Biochemist: The target is the cyanophage baseplate Pam3 plug gp18 domain-containing protein, or possibly one domain of it: MIYITVPDENDSLSQITINETDYNIRFTYNECYDYWSFGLYNSDEEPVVAMTRIVPNFPLFHFYSGGSLPDGVFGCISDTEKVGREAFNEGTAEFVFIPSDEMDE

The starting antibody Fv, with its heavy chain (HC) and light chain (LC) each numbered sequentially, is: VH: EVQLVESGGGLVQPGGSLRLSCAASGFKLSSYIMHWVRKAPGKGLEWVARIIIILSYPRYADSVKGRFTISADTSKNTAYLQMNSLRAEDTAVYYCSRQDLLTSDGLDYWGQGTLVTVSS VL: DIQMTQSPSSLSASVGDRVTITCRASQDIEDWLAWYQEKPGKAPKLLIYSADNLESGVPSRFSGSRSGTDFTLTISSLQPEDFATYYCQQDFDYRGTFGQGTKVEIK

Here is the predicted structure of the unmutated complex.
């Protein structure tokens, strides 16, 4: 499984490679309502995963049959019920991708 | 065919312990989130605990934190609920159920349930 | 914590009636809501997932909908086998909170 770095910025866009495919991943923090969100974009900057709230759960979004999604599950592990602004910086939360092939199909 | 079979229920005194088992067949636990849900007499369904099997990542309802432990043995394809410091309000039929980790399409299969009675 | 308020607690209806059951979330849970049917002596059965998706093998008279934090289960034409208790459950966070249940009785 892949532990994904969430940059210490309220709005960031980074490159990530999953299953040999390159994506851009965006993280945003909403100061008004105190939550993080992520989105995933292909190399042409087209949305693959719309901006989705990060809660301490798996999966974070519904599977879509579009065929452009990475084969696996995005989710968040957390020591706390709420994933606050400093959660990723302090290591109390982790943003994770689990490839389907690790699930022993 | 997918099956879940609960066992280990019974009569126990307050403060006692029981271990429930959920034997799964027709699927591998590693692709699933396993849940325990209970139904007390005259009450509705109450979520108790879950475990994301591949992560060994458990979560509990506040009413059972510190007293109950959910676990799994993938070699036996079986999930467990260790219940300690039992109280009268823990009296219920306990169901195990599964949730697909990839599709998250609800609790699609349930066992028959096992009755736990906590009484002096 | 997310609270799920289900209404009514019970209702009586005749065969053929349109039945509507409502579940309200205390906060935005997007569409992470499922509906279950429970009959006496049997385990619950999944009817609807992701607010409006019909589970395989469930009759098409069952449907789900969402308006904001309000969710509705509809039985378009009640059948005798639909006598049961119905529950909603949120799955937005790790807590799988259930509503209180709605008992549907046939007149």
């Amino acid at each position: 499984m892949i532990y994904i770095t969430v940059p210490d910025e309220n709005d960031s866009l980074s490159q990530i490679t999953i299953n040999e495919t390159d994506y851009n991943i965006r993280f945003t923090y909403n100061e008004c309502y105190d939550y993080w969100s992520f989105g995933l974009y292909n190399s042409d900057e087209e949305p693959v995963v719309a901006m989705t709230r990060i809660v301490p759960n798996f999966p974070l979004f519904h599977f879509y049959s579009g065929g452009s999604l990475p084969d696996g599950v995005f989710g968040c592990i957390s020591d706390t019920e709420k994933v606050g602004r400093e959660a990723f910086n302090e290591g109390t939360a982790e943003f994770v991708f689990i490839p389907s092939d690790e699930m022993d199909e | 065919e997918v099956q879940l079979v609960e066992s280990g229920g019974g009569l126990v005194q307050p403060g006692g312990s029981l271990r429930l088992s959920c034997a799964a067949s027709g699927f591998k636990l590693s692709s699933y989130i396993m849940h325990w849900v209970r139904k007390a007499p005259g009450k509705g369904l109450e979520w108790v605990a879950r475990i994301i099997i591949i992560l060994s990542y458990p979560r509990y309802a506040d009413s059972v934190k510190g007293r109950f432990t959910i676990s799994a043995d993938t070699s036996k394809n079986t999930a467990y609920l260790q219940m300690n410091s039992l109280r009268a309000e823990d009296t219920a039929v306990y169901y195990c159920s599964r949730q697909d980790l990839l599709t998250s399409d609800g609790l699609d299969y349930w066992g028959q349930g096992t009755l736990v009675t906590v009484s002096s | 914590d997310i609270q799920m308020t289900q209404s009514p607690s019970s209702l009586s209806a005749s065969v053929g009636d349109r039945v509507t059951i409502t579940c309200r979330a205390s906060q935005d849970i997007e569409d992470w809501l499922a509906w279950y049917q429970e009959k006496p002596g049997k385990a619950p059965k999944l009817l609807i997932y992701s607010a409006d998706n019909l589970e395989s093998g469930v009759p098409s008279r069952f449907s789900g909908s969402r308006s904001g934090t309000d969710f509705t289960l509809t039985i378009s034409s009640l059948q005798p086998e639909d006598f049961a208790t119905y529950y909603c459950q949120q799955d937005f966070d790790y807590r799988g909170t259930f509503g209180q249940g709605t008992k549907v009785e046939i007149k």

Structural biologist: Every structure and binding effect here is computed, not measured.

Biochemist: What happens with tyrosine in place of HC Arg59 in CDR-H2, plus serine in place of LC Asp31 in CDR-L1?

Structural biologist: The pair is predicted to be neutral, so the starting design remains the current lead. Tyrosine keeps arginine's hydrogen bond to the backbone of target Ser78, while serine gives up aspartate's hydrogen bond and packing with target His62. Nearby gains, including a hydrogen bond from HC Tyr57 to target Asp79, may offset the losses.

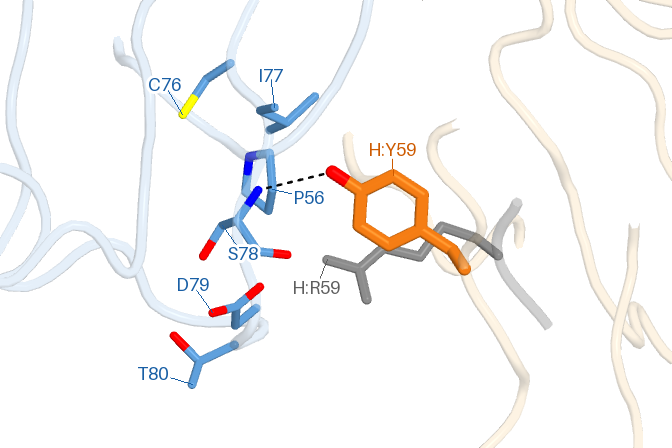
Tyrosine in place of HC Arg59 near target Ile77, Ser78 and Asp79, with the old side chain gray, the new one orange and target residues blue. The close-ups each come from a single predicted structure, whose polar contacts are dashed; only those that persist from model to model count as bonds in the text.

Biochemist: And lysine in place of HC Ser30, in CDR-H1?

Structural biologist: Predicted binding is stronger, and this mutant becomes the current lead. Serine hydrogen-bonds to the backbone of target Met103. Lysine bonds to that of Glu102 instead and lies against Glu105, so its longer reach may suit this acidic tail.

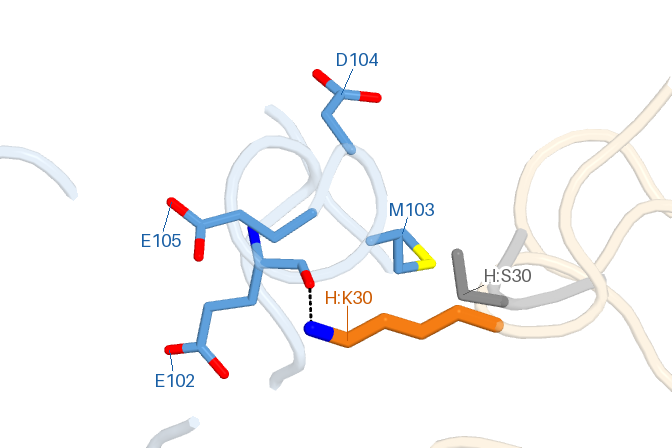
Lysine in place of HC Ser30, beside target Glu102, Met103 and Glu105.

Biochemist: How about aspartate in place of HC Ser104 in CDR-H3, with valine in place of LC Phe92 in CDR-L3?

Structural biologist: The modelled interface deteriorates. Aspartate touches target Pro59 just as serine does. Valine keeps the backbone hydrogen bond to target Asn57 but loses the ring's packing against Arg53 and Val55. That is a plausible cost, though either edit could be responsible.

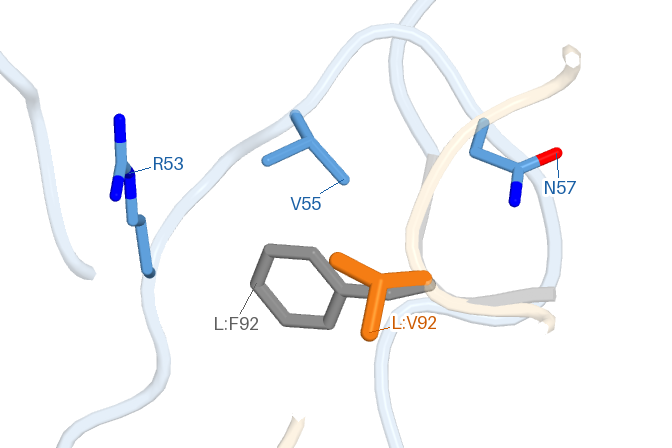
Valine in place of LC Phe92, near target Arg53, Val55 and Asn57.

Biochemist: What does arginine in place of LC Trp32, in CDR-L1, do?

Structural biologist: It is predicted to destabilize the complex. Tryptophan rests against target Pro59, Phe61 and His62, whereas arginine offers only a hydrogen bond to the Pro59 backbone. Neighboring LC Asp31 also loses His62. This patch of rings seems to prefer a broad aromatic partner.

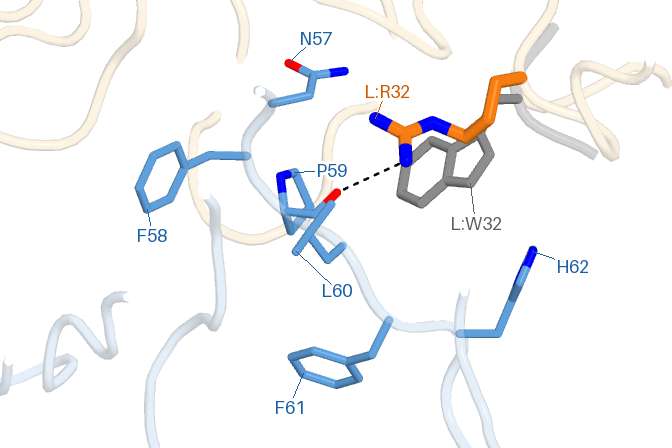
Arginine in place of LC Trp32, facing target Pro59, Phe61 and His62.

Biochemist: Suppose we have tryptophan in place of HC Leu102, in CDR-H3, and glycine in place of LC Trp32?

Structural biologist: That is expected to be a far weaker binder. In the current lead, the leucine contacts target Phe63 and Gly72, and Trp32 covers its patch of rings. The mutant cannot be placed reliably on the target, so crowding by the new tryptophan or a gap left by glycine are only guesses.

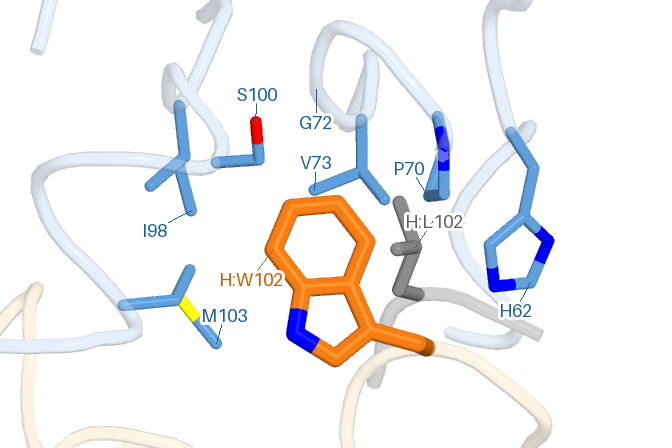
Tryptophan in place of HC Leu102, with target Gly72, Val73 and Met103.

Biochemist: And glutamate in place of LC Phe92?

Structural biologist: The edit is predicted to be deleterious. Glutamate only grazes target Val55 and Asn57, losing phenylalanine's packing and backbone hydrogen bond. No salt bridge forms with target Arg53. As with valine, the missing ring may be the problem.

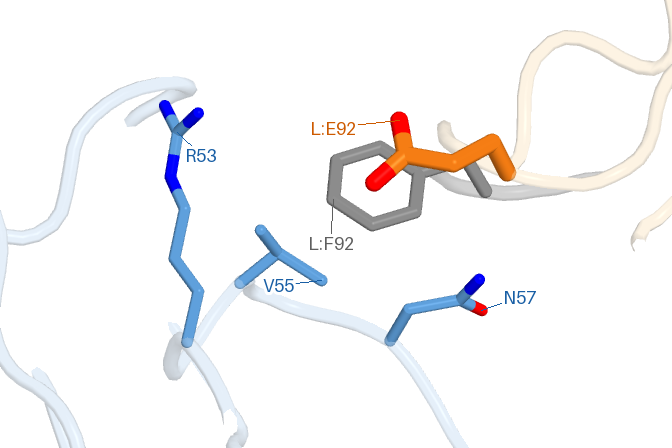
Glutamate in place of LC Phe92, near target Arg53, Val55 and Asn57.

Biochemist: What about threonine in place of LC Ser50, in CDR-L2?

Structural biologist: Predicted binding is weaker. Serine hardly reaches target His62, while threonine, one methyl group larger, packs against it. The contacts don't explain why that costs anything.

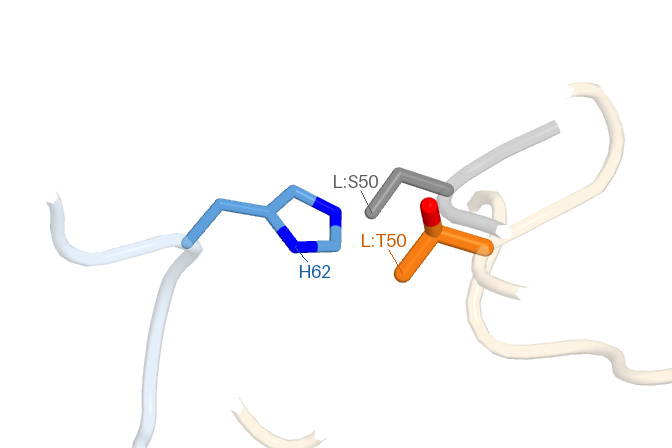
Threonine in place of LC Ser50, next to target His62.

Biochemist: In CDR-H2, how does tryptophan in place of HC Tyr57 fare with asparagine in place of HC Arg59?

Structural biologist: Together they are predicted to stabilize the complex, and both enter the current lead. Tryptophan keeps tyrosine's packing on target Phe58 and Ile77 and adds Pro56, while asparagine makes no lasting contact. Both original hydrogen bonds to the target Ser78 backbone disappear, and LC Asp28 gains a salt bridge with target Arg53. Wider nonpolar coverage may outweigh the lost bonds, but neither edit is tested alone.

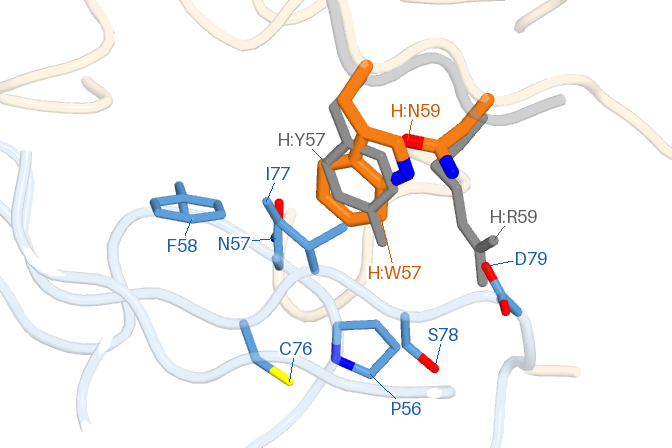
Tryptophan in place of HC Tyr57 and asparagine in place of HC Arg59, by target Pro56, Phe58, Ile77 and Ser78.

Biochemist: What follows from glutamine in place of LC Asp31?

Structural biologist: This mutant is expected to be a weaker binder. Glutamine drops aspartate's hydrogen bond and packing with target His62, and LC Trp32 loses target Phe61. Serine also lost His62 in a neutral pair, so the disturbance around this position may matter as well.

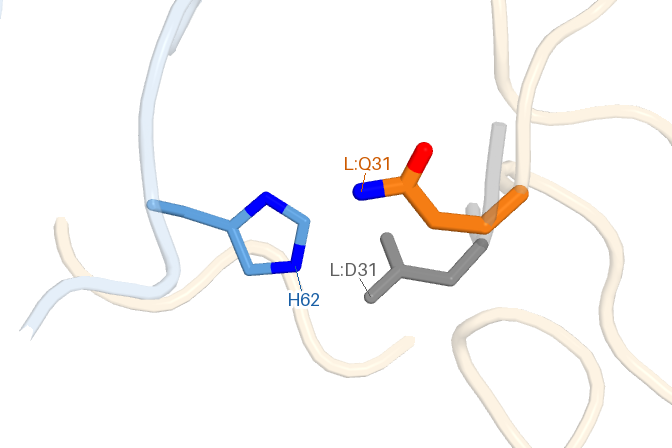
Glutamine in place of LC Asp31, near target His62.

Biochemist: And leucine in place of both HC Ser31, in CDR-H1, and HC Arg50, in CDR-H2?

Structural biologist: The modelled interface deteriorates sharply. The serine normally touches target Met103, and the arginine hydrogen-bonds to target Asn57, which a leucine side chain cannot do. No trustworthy binding geometry emerges for the mutant, leaving the cause unresolved.

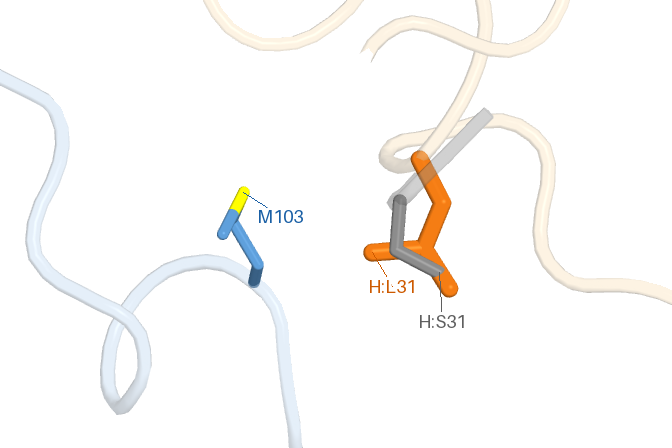
Leucine in place of HC Ser31, beside target Met103.

Biochemist: What of phenylalanine in place of HC Leu102, with leucine in place of LC Ser50?

Structural biologist: The combination is predicted to be deleterious. Phenylalanine keeps target Gly72 and trades Phe63 for Val73, Ser100 and Met103. The new leucine presses on target His62, which serine only brushes, while LC Asp31 loses its hold there. Given the threonine result, bulk at LC position 50 may be partly responsible.

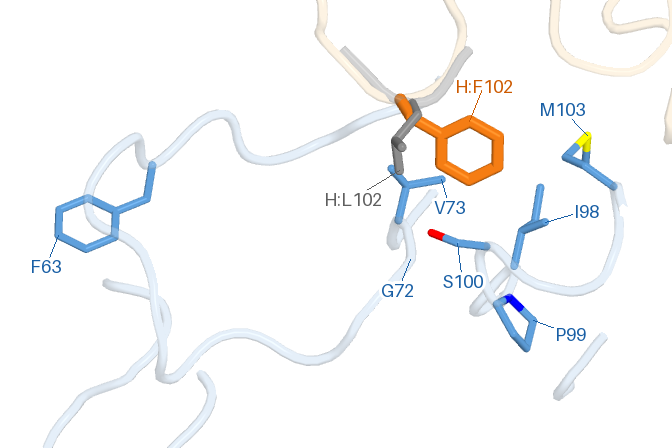
Phenylalanine in place of HC Leu102, among target Phe63, Gly72, Val73, Ser100 and Met103.

Biochemist: How about proline in place of both HC Leu101, in CDR-H3, and LC Arg95, in CDR-L3?

Structural biologist: Predicted binding is much weaker. The HC proline retains leucine's contacts with target Phe58 and Met103, but the LC proline forfeits arginine's salt bridge to target Glu81. Proline also restricts the backbone, so either loop may be strained.

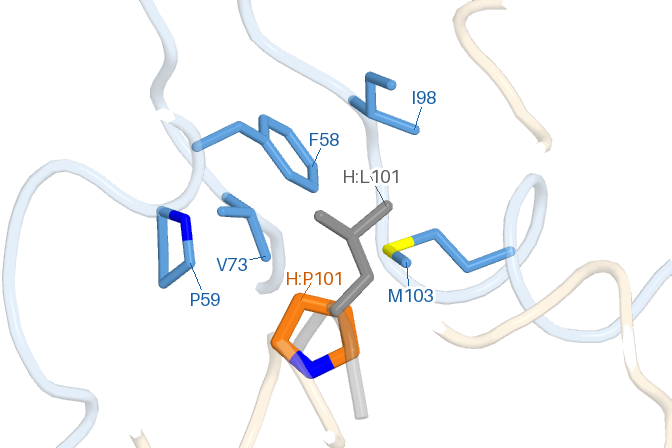
Proline in place of HC Leu101, against target Phe58 and Met103.

Biochemist: And arginine in place of HC Lys30, with threonine in place of LC Asp93 in CDR-L3?

Structural biologist: The modelled interface improves, and this becomes the current lead. Arginine keeps the hydrogen bond to the target Glu102 backbone and packs on Met103 and Glu105. Where aspartate scarcely meets target Asn57, threonine bonds to it through the backbone, packs against Val55 and Pro56, and hydrogen-bonds to Glu81. Adjacent LC Tyr94 gains hydrogen bonds too. Removing a negative charge near Glu81 may let the loop settle closer, though the two edits share the credit.

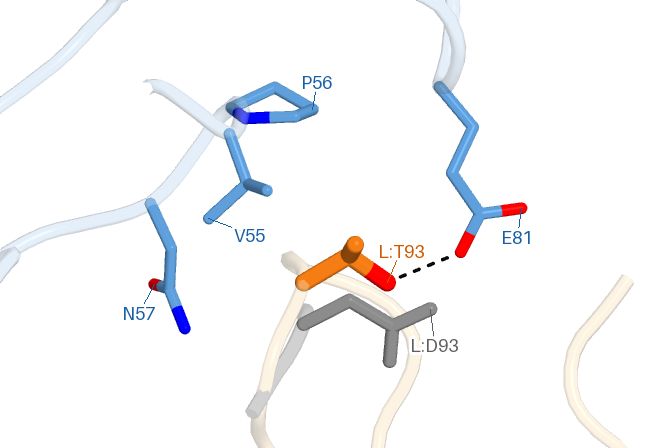
Threonine in place of LC Asp93, with target Val55, Pro56, Asn57 and Glu81.

Biochemist: What happens with glutamate in place of HC Ile54, in CDR-H2, and tyrosine in place of LC Asp31?

Structural biologist: They are predicted to destabilize the complex severely. Isoleucine packs against target Ile98, Glu102 and Met103. Glutamate loses all that and sits near Glu102, where like charges probably repel. Tyrosine still touches target His62 but lacks aspartate's hydrogen bond, so both edits may contribute.

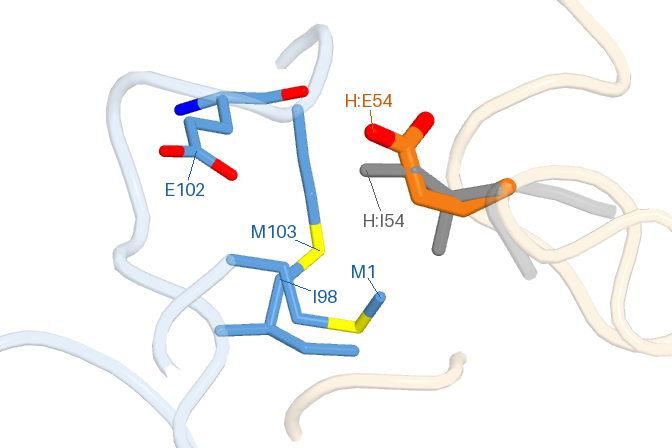
Glutamate in place of HC Ile54, near target Ile98, Glu102 and Met103.

Biochemist: And tyrosine in place of HC Arg30?

Structural biologist: Predicted binding is essentially unchanged, and arginine stays. Tyrosine only skims target Glu102, giving up the hydrogen bond and the packing on Met103 and Glu105. HC Trp57 gains a hydrogen bond to target Asp79, which may compensate, but a positive charge at position 30 appears dispensable here.

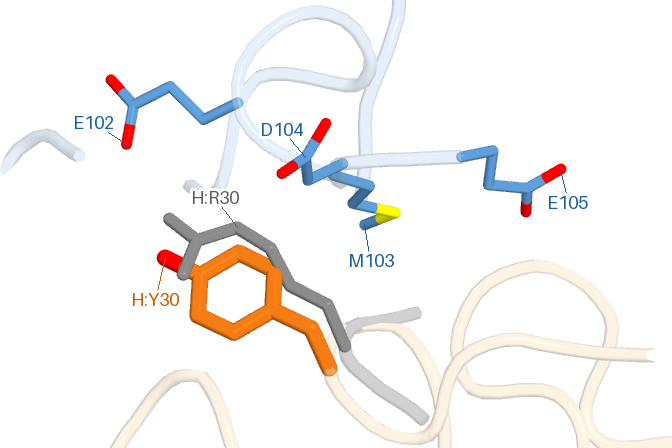
Tyrosine in place of HC Arg30, beside target Glu102, Met103 and Glu105.

Biochemist: What about lysine in place of LC Arg95?

Structural biologist: It is predicted to be neutral, so the current lead keeps arginine. Both residues pack against target Glu81 and form a salt bridge with it, suggesting that either positive side chain serves.

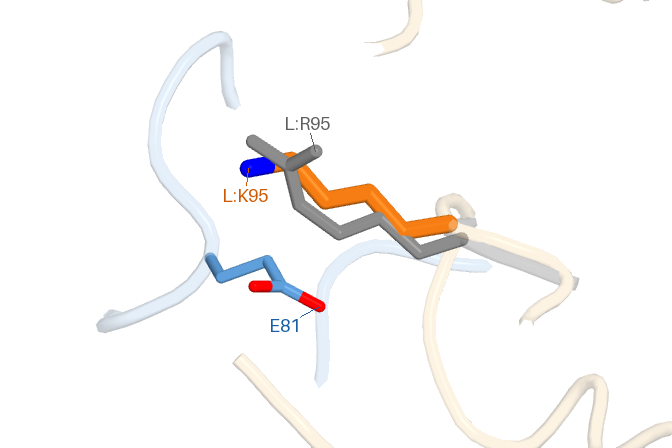
Lysine in place of LC Arg95, next to target Glu81.

Biochemist: Which design comes out best overall?

Structural biologist: The one carrying HC Arg30, Trp57 and Asn59 with LC Thr93. It is expected to be a far stronger binder than the starting design, and its interface is modelled with confidence. Its sequence is: VH: EVQLVESGGGLVQPGGSLRLSCAASGFKLRSYIMHWVRKAPGKGLEWVARIIIILSWPNYADSVKGRFTISADTSKNTAYLQMNSLRAEDTAVYYCSRQDLLTSDGLDYWGQGTLVTVSS VL: DIQMTQSPSSLSASVGDRVTITCRASQDIEDWLAWYQEKPGKAPKLLIYSADNLESGVPSRFSGSRSGTDFTLTISSLQPEDFATYYCQQDFTYRGTFGQGTKVEIK

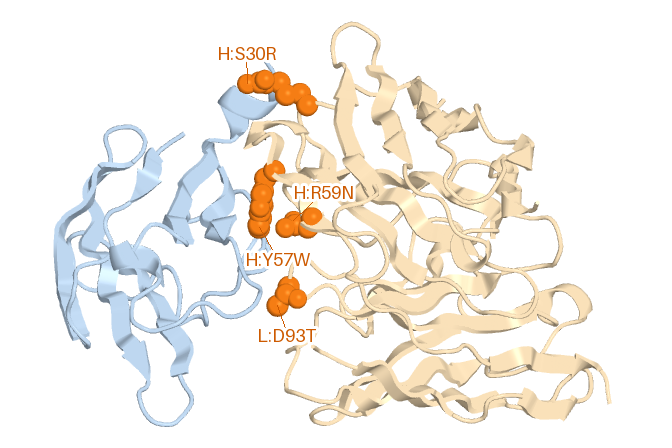
The whole final complex, with the target pale blue, the binder pale orange and side chains that differ from the start as orange spheres.

Biochemist: So what does this target want from a binder?

Structural biologist: The predictions favor nonpolar side chains over target Phe58, Ile77, Ile98 and Met103, supplied by HC Ile52, Ile54, Leu55, Trp57, Leu101 and Leu102. They favor aromatic rings at LC 32, against target Phe61 and His62, and at LC 92, against target Arg53 and Val55.

Polar contacts frame that packing. Target Asn57 takes hydrogen bonds from HC Arg50 and the CDR-L3 backbone. Target Glu81 suits neutral LC Thr93 and a positive residue at LC 95, while target His62 suits LC Asp31 with a small serine at LC 50. At HC 30, lysine, arginine and tyrosine all appear acceptable.

The predictions argue against removing either LC ring or enlarging LC Ser50. With less certainty, since the evidence comes from paired edits, they also discourage an acid at HC 54, an aromatic at HC 102, leucines at HC 31 and 50, and prolines at HC 101 and LC 95.